Side-chain changes in a nanobody modelled against an Agrococcus Aha1-like protein

The target is an Agrococcus protein containing an activator of Hsp90 ATPase homologue 1/2-like C-terminal domain.

Target sequence: MPEFENPPATVDVPGVRVTRIVAVDADRGTVWRCLTEPELLARWLGDIAAFPDGVVAGATGRFAWTGEVVLAARIRELEPGSRFVFDWAEGILSDKASTVEMTLRDVDGQTQVHLVESGFPLEGDDASKRESLRALAAGWTVELDELVDLAEHLESASS

Starting nanobody (VHH) sequence: QVQLQESGGGLVQAGGSLRLSCTASGRTSRIFAMGWFRQAPGKDREFVAAIILSIGITDNAGSVKGRFTISRDNAKNTVYLQMNSLKPEDTAVYYCAADNFHYGRMSDNPAYWGQGTQVTVSS

The predicted pose of the binder on its target:
């Protein structure tokens, strides 16, 4: 039987935020590689991830998906092995960018990934905003499940 | 490398109903949303409806609200478009689409497309 199941992402409508917390049966270093090596990043978050000047604070880059969706990105904070924060926006970076924060912790022999996305623009009435946040949360639920699978696969291959 | 296969199109009188189906195959694990677009002759392709596969949230274009219902059967990797109260202006080629990312909804240029199925609504 499965040992655990990660809960889906949740929404905070007044705060205009999406949060997901997942437990990963892999070393924190393995998970960190999945967040910061562009080739690995492109296996769970987009089809292409490119940071021409490297994955360092202040660097700009992009994520791209099949169908020509492109999000421009800028790294705000990077604390090796523990915290990765970036802004991103469809097209070009603007004051309408949202912020993605990922924090890693060791918990009970596993790595916890705590993701928050916030600050993105929403249009419409309260019902439309709630639906948008739920759809964004569904997106992060899928993406972080892919991260968990990738990191655990890499970990088992190294043992 | 997702393949989409539509079925269920055809000719129907105004006021009638049709049900379209679309089955996804191949590498479907990253598919976030599936849905339908349509294109009438001489017009731009337009969004019709989409569903987020994991949670069942739907979005419909205003022109079809109350008349068209999108649904899913995840066990079969299939989505359905139930089209009721059909009008001649619903005549178009209907394309199934699938997207591996969208910012709050299915994108305007989804990653994967079917070949299309003709729906013709006669007066």

The site combines a helical stretch of the target, from Glu131 to Glu146, with strand residues Trp65, Val69 and Leu71 and the segment around Gly46 and Asp47. At the start, binder residues Phe32 (CDR1) and Ile52, Ile55 and Ile57 (CDR2) lie along the helical stretch. Binder Arg30 (CDR1) and Asn100 (CDR3) engage target Asp47, while CDR3 also meets the strands through Phe101 and the helix through Tyr103.

All structures and binding effects described here are computed, not measured. Each candidate is made from, and compared with, the best design so far, called the template. Changes are always in the binder, whose numbering is sequential rather than based on an antibody scheme.

(1) The first candidate carries Ser29Arg/Phe101Gln. Ser29 in CDR1 only grazes target Glu146, whereas Phe101 in CDR3 rests on target Trp65, Val69 and Leu71. The pair is a predicted loss for binding, and the template is retained. The candidate has no reliable pose from which to read new contacts. Removing a ring from a hydrophobic patch could be costly, but so could adding a long arginine at position 29, and the two effects cannot be separated.

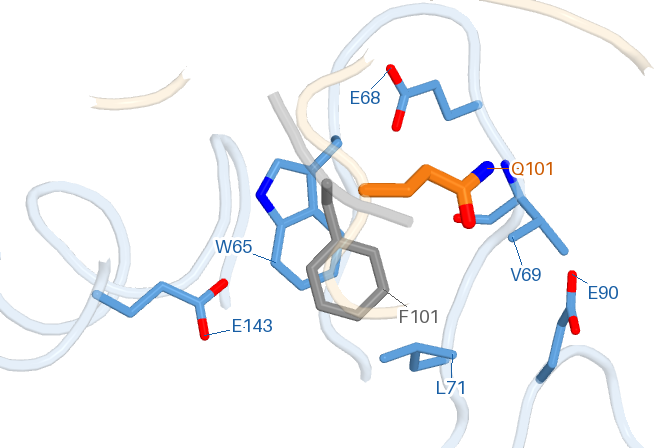
Phe101Gln is shown with target Trp65, Glu68, Val69 and Leu71, with the old side chain in gray, the new one in orange and target residues in blue. Here and below, any dashes link polar atoms that lie close in one sampled model; the description keeps to bonds found in a majority of the models.

(2) Phe32Ala cuts back a CDR1 ring that lies against Ala138 and Gly139 of the target helix. The binder with this change is predicted to be a weaker hit than the template and is set aside. Its position on the target is uncertain. Alanine and glycine leave a shallow stretch of helix surface that a flat ring can cover, and a lone methyl group probably cannot reach it.

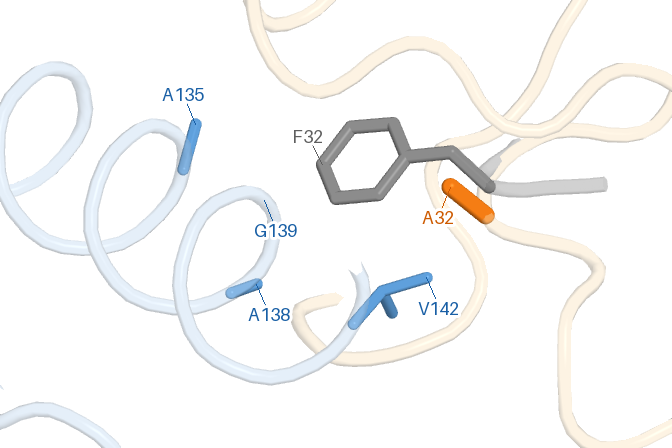
Phe32Ala is shown beside target Ala135, Ala138, Gly139 and Val142.

(3) His102Phe replaces a CDR3 residue that makes only marginal contact with target Ala135. With the template as the baseline, the change raises predicted affinity and is carried forward. Phe102 packs against target Trp88, Gly139, Trp140 and Glu143, and binder Arg30 gains contact with target Trp44. A nonpolar ring likely suits this tryptophan-lined recess better than an imidazole, whose nitrogens need hydrogen-bond partners when buried.

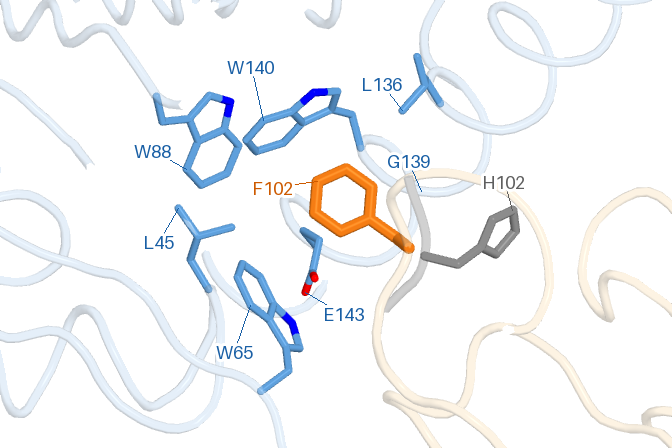
His102Phe is shown among target Trp65, Trp88, Gly139, Trp140 and Glu143.

(4) Ile57Tyr/Phe102Ser changes a CDR2 residue that brushes target Glu131 and Arg134, together with the ring now seated by target Trp88 and Trp140. For this variant, predicted affinity falls sharply relative to the template, and neither change is kept. No dependable complex emerges. Serine would leave the recess largely empty, which is a plausible cause, although the bulkier residue at 57 may contribute.

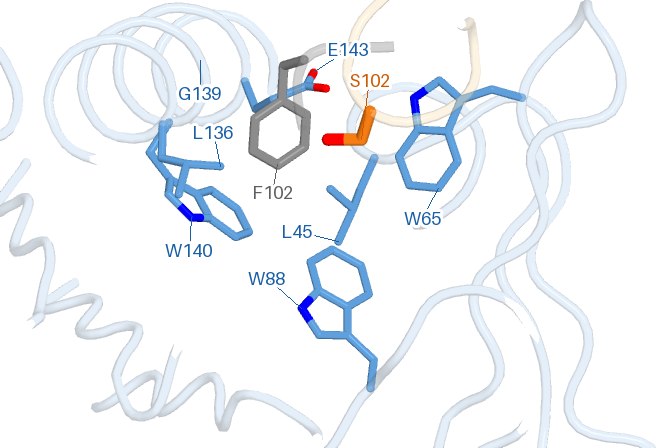
Phe102Ser is overlaid on the template's pose, with target Trp88, Gly139, Trp140 and Glu143.

(5) Phe32Glu alters the ring that, in this template, covers target Ala135, Ala138 and Gly139. When it is introduced, modelled binding is greatly weakened, so Phe32 stays. The variant cannot be placed with confidence. Glutamate probably gives up the ring's packing while also bringing a charge against small, nonpolar residues that cannot compensate for it.

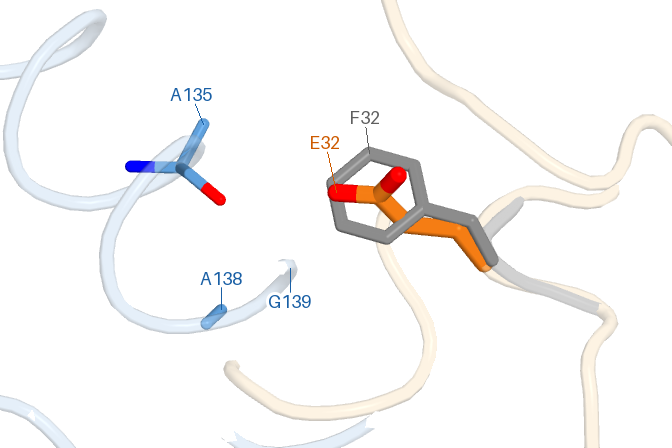
Phe32Glu is overlaid on the template's pose, with target Ala135, Ala138 and Gly139.

(6) Phe101Ile/Asn109Arg alters two CDR3 residues. Phe101 contacts target Trp65, Val69 and Leu71, and Asn109 sits at the fringe of target Gly67 and Glu68. The variant is predicted to bind much less tightly than the template and is dropped. Again the pose is unresolved. Isoleucine branches close to the backbone and may fit poorly here despite being hydrophobic, but the arginine could equally be responsible.

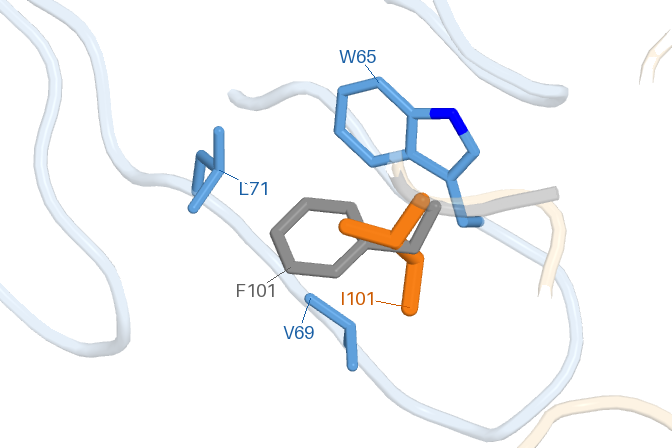
Phe101Ile is shown with target Trp65, Val69 and Leu71.

(7) Arg30Asn shortens a CDR1 side chain with several partners on the target. Arg30 packs against Trp44 and Glu146, hydrogen-bonds to the Gly46 backbone and forms a salt bridge with Asp47. The change is a large predicted loss for binding, and Arg30 is retained. No convincing pose is obtained. Asparagine can donate hydrogen bonds, but it lacks the reach and positive charge that appear to suit this cluster of carbonyl and carboxylate groups.

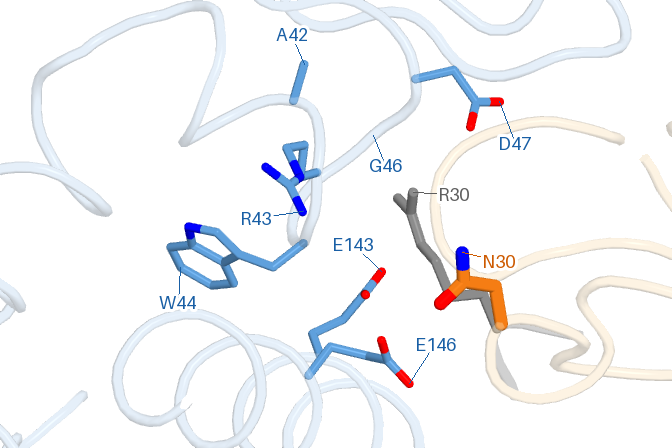
Arg30Asn is overlaid on the template's pose, with target Trp44, Gly46, Asp47 and Glu146.

(8) Tyr103Leu replaces a CDR3 ring that packs against target Phe120 and Leu136. The resulting binder is expected to be a far weaker hit than the template and is not kept. Its binding geometry is undetermined. Hydrophobicity alone seems insufficient: leucine is shorter than tyrosine and has no polar tip to offer nearby target Ser98 and Glu117.

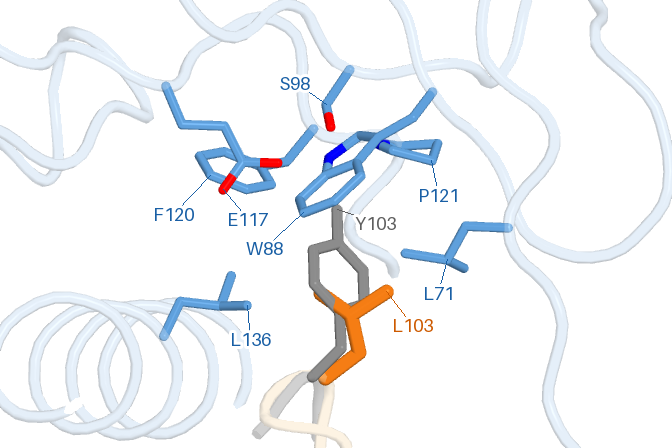
Tyr103Leu is shown with target Trp88, Ser98, Glu117, Phe120 and Leu136.

(9) Ile57Gln changes the CDR2 residue that only skims target Glu131 and Arg134. Against the template baseline, it raises computed affinity, and the candidate becomes the new template. Gln57 packs against Glu131 and hydrogen-bonds to its backbone. In CDR3, Phe102 gains contact with target Leu45, and Tyr103 with target Glu117. A flexible amide probably serves this charged end of the helix better than a hydrocarbon that buries little surface.

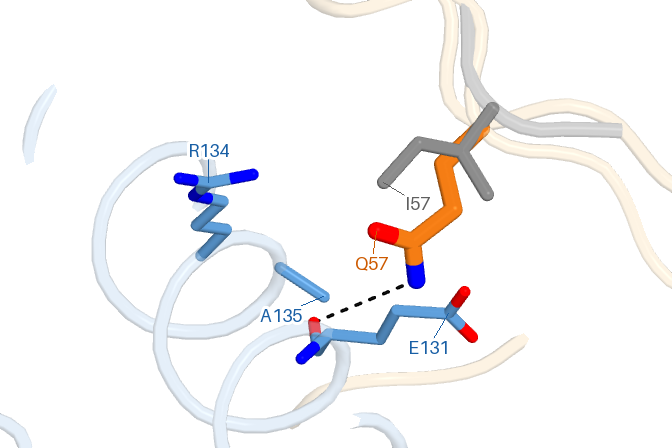
Ile57Gln is shown with target Glu131, Arg134 and Ala135.

(10) Asp99His/Asn100Arg changes adjacent CDR3 residues. Asp99 has no persistent target contact, while Asn100 hydrogen-bonds to target Asp47 and, through its backbone, to target Trp65. For this variant, predicted affinity rises, and both changes are adopted. His99 hydrogen-bonds to target Glu68, Arg100 forms a salt bridge with Asp47, and the backbones of binder residues 100 and 101 also bond to Glu68. Binder Arg30 gives up its own bridge to Asp47, and Phe102 loses contact with target Leu45 and Trp65. Removing a negative charge and adding a positive one plausibly suits this acidic surface, though neither change can be credited alone.

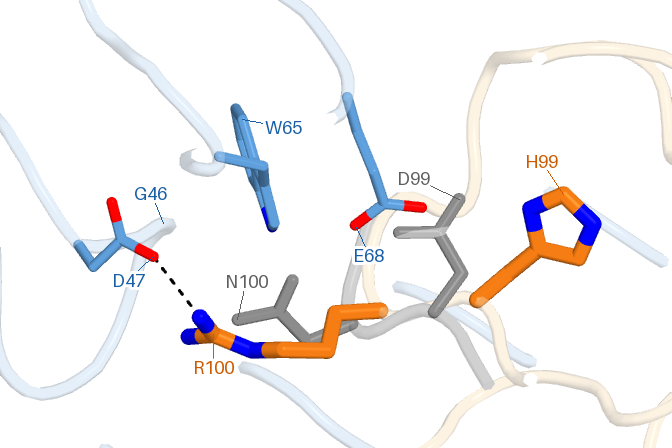
Asp99His/Asn100Arg is shown with target Gly46, Asp47, Trp65 and Glu68.

(11) Phe102Tyr adds a hydroxyl to the ring that now contacts target Leu136, Gly139, Trp140 and Glu143. When it is introduced into the template, predicted binding is weakened, and Phe102 is kept. Tyr102 touches Ala135 and Leu136 but no longer Gly139, Trp140 or Glu143. Other contacts loosen too, including the hydrogen bond from binder Arg30 to the target Trp44 backbone and the packing of binder Tyr103 on Leu136. The recess apparently accommodates the hydroxyl poorly, displacing the ring.

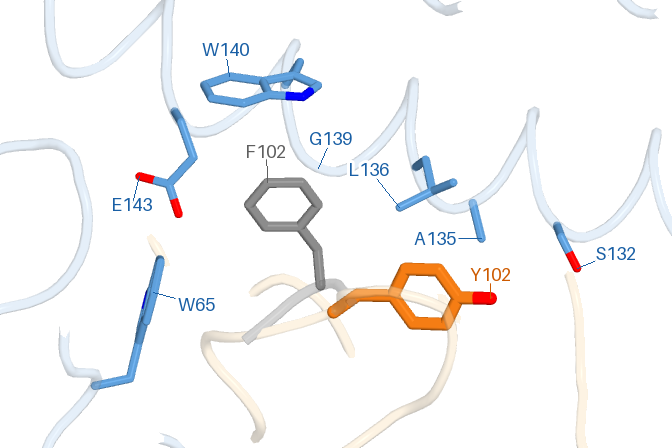
Phe102Tyr is shown with target Ala135, Leu136, Gly139, Trp140 and Glu143.

(12) Arg100Tyr replaces the residue that packs against and forms a salt bridge with target Asp47, and whose backbone bonds to target Glu68. The variant is modelled to bind less tightly than the template and is discarded. Tyr100 keeps only the backbone hydrogen bond. The likely cost is that the Asp47 interaction disappears and the bulky ring supplies nothing in its place.

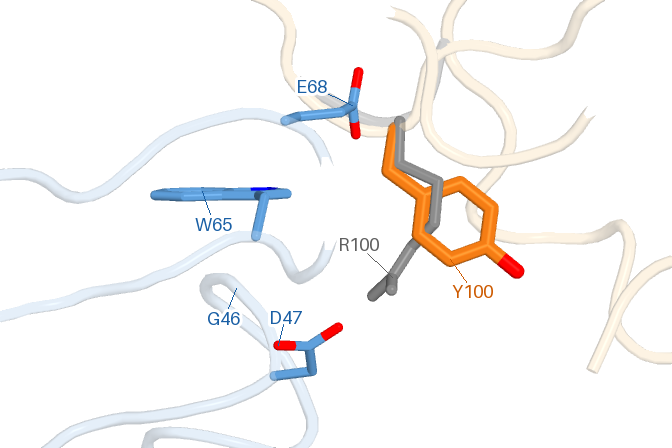
Arg100Tyr is shown with target Gly46, Asp47, Trp65 and Glu68.

(13) Phe102Tyr/Asn109Leu combines the added hydroxyl, on the ring beside target Gly139 and Trp140, with replacement of an amide that now hydrogen-bonds to the target Gly67 backbone. The pair is a large predicted loss for binding, leaving the template unchanged. Tyr102 touches only target Ala135, Leu109 hardly reaches Gly67 and Glu68, and binder Arg30 disengages from target Trp44. The drop exceeds that for Phe102Tyr alone, suggesting that the Asn109 hydrogen bond, which leucine's side chain cannot make, is useful in this setting.

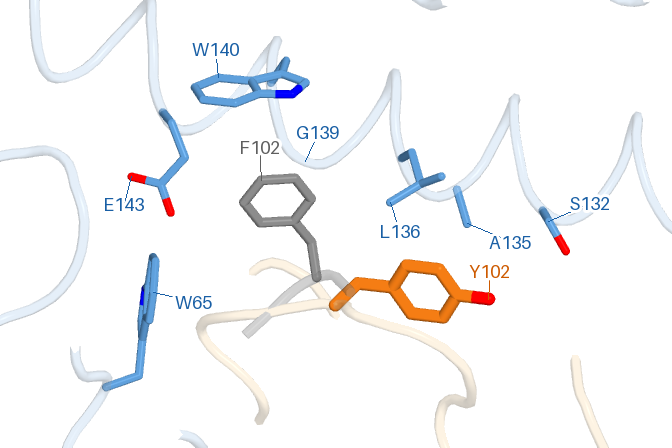
Phe102Tyr is shown with target Trp65, Ala135, Leu136, Gly139 and Trp140.

(14) Ser54Asn/Phe101Asp involves CDR2 and CDR3. Ser54 makes slight contact with target Ala138, while Phe101 packs against target Trp65, Glu68, Val69 and Leu71 and bonds to Glu68 through its backbone. This binder is predicted to be a stronger hit than the template and replaces it. Asn54 packs on Ala138 and hydrogen-bonds to its backbone. Asp101 retains the backbone bond and all the packing partners except Leu71, which binder Tyr103 now contacts, and Phe102 regains target Trp65. A ring at 101 is therefore dispensable here. However, Asp101 lies close to the like-charged Glu68, so it may be merely tolerated while Asn54 or the repacking supplies the gain.

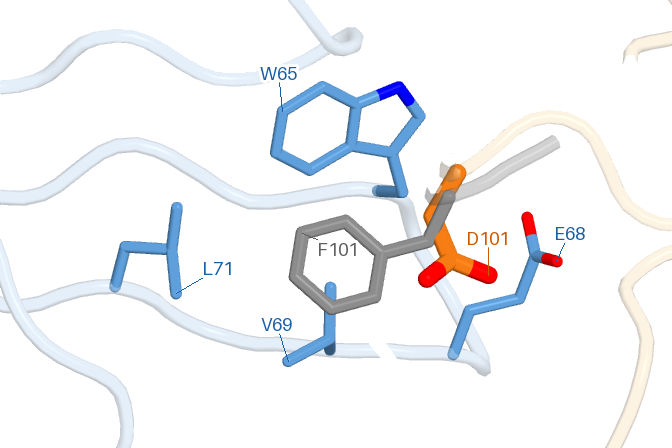
Phe101Asp is shown with target Trp65, Glu68, Val69 and Leu71.

(15) Phe32Tyr/Arg100Ser/Tyr103Arg alters three contact residues. Phe32 covers target Ala138 and Gly139. Arg100 now forms salt bridges with target Asp47 and Glu68 and hydrogen-bonds to the Thr66 backbone. Tyr103 packs against target Leu71, Trp88, Glu117 and Leu136, with hydrogen bonds to Trp88, Ser98 and Glu117. Relative to the template, the combination raises predicted affinity, and all three changes are carried forward. Tyr32 keeps the ring contacts and adds a hydrogen bond to the target Ala135 backbone. Ser100 bonds to Glu68 through both side chain and backbone, and to target Trp65 through its backbone. Arg103 lies against Trp65, Leu71 and Trp88 and forms a salt bridge with Glu117. Binder Ala111 gains a backbone bond to Glu68, while Arg30 loses a salt bridge to target Glu143. The new bonds seem to outweigh those lost, but no single change is isolated.

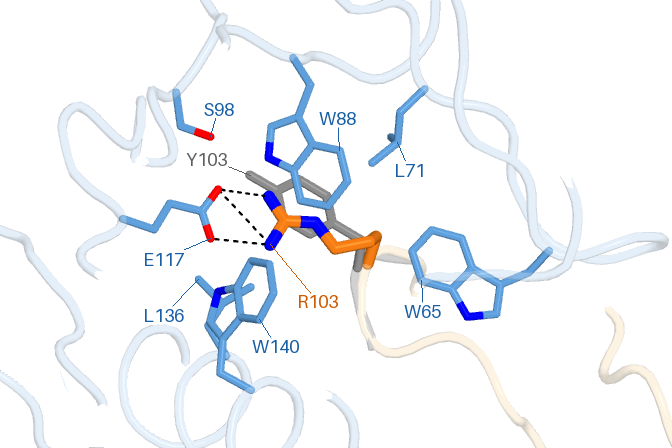
Tyr103Arg is shown with target Trp65, Leu71, Trp88 and Glu117.

(16) His99Asp restores the starting residue in place of the histidine that hydrogen-bonds to target Glu68. For this variant, predicted affinity falls steeply, and His99 is retained. No trustworthy pose is found. Aspartate was accommodated in earlier templates, but the loop now carries Asp101 and bonds extensively to Glu68. Another carboxylate there probably adds repulsion as well as removing a hydrogen bond.

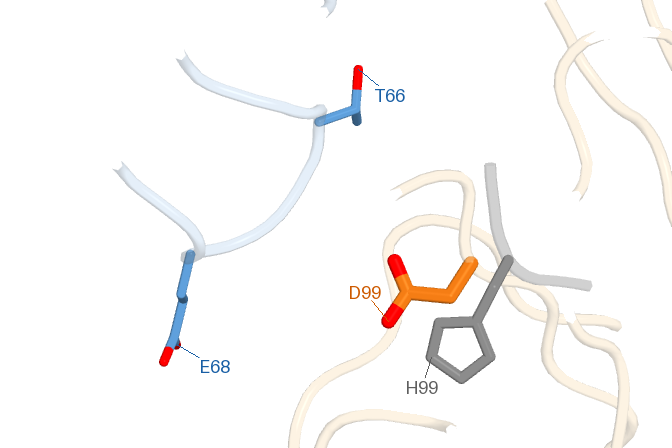
His99Asp is shown with target Thr66 and Glu68.

The best design overall is candidate 15, which carries Phe32Tyr/Ser54Asn/Ile57Gln/Asp99His/Asn100Ser/Phe101Asp/His102Phe/Tyr103Arg relative to the start. Its interface is modelled with confidence, and it is predicted to bind far better than the starting nanobody.

Final sequence: QVQLQESGGGLVQAGGSLRLSCTASGRTSRIYAMGWFRQAPGKDREFVAAIILNIGQTDNAGSVKGRFTISRDNAKNTVYLQMNSLKPEDTAVYYCAAHSDFRGRMSDNPAYWGQGTQVTVSS

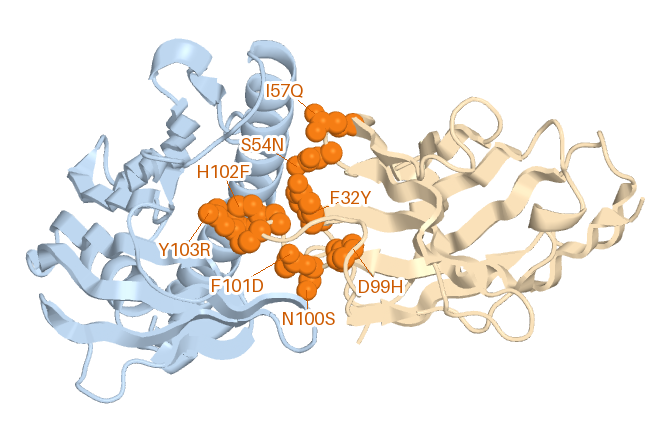
The whole final complex is shown with the target in pale blue, the binder in pale orange and side chains that differ from the start as orange spheres.

For this target, the predictions favor a binder that covers the helix with rings and meets the surrounding acidic and backbone groups with hydrogen-bond donors. Binder position 102 prefers phenylalanine, against target Trp65, Leu136, Gly139 and Trp140, over histidine or tyrosine. Position 32 calls for an aromatic ring over target Ala138 and Gly139, and position 30 for arginine reaching the target backbone at Arg43, Trp44 and Gly46. At 103, a long side chain with a polar end, tyrosine or arginine, can lie along target Trp88 and reach Glu117.

Target Glu68 is a hub for binder His99 and the CDR3 backbone, with arginine or serine accommodated at 100. In CDR2, Gln57 is favored for bonding to the helix backbone, and Asn54 makes a similar bond, although its benefit, like that of Asp101, is not established separately. The predictions argue against alanine or glutamate at 32, asparagine at 30, tyrosine at 100 or 102, leucine at 103, and aspartate at 99 once the loop is organized around target Glu68.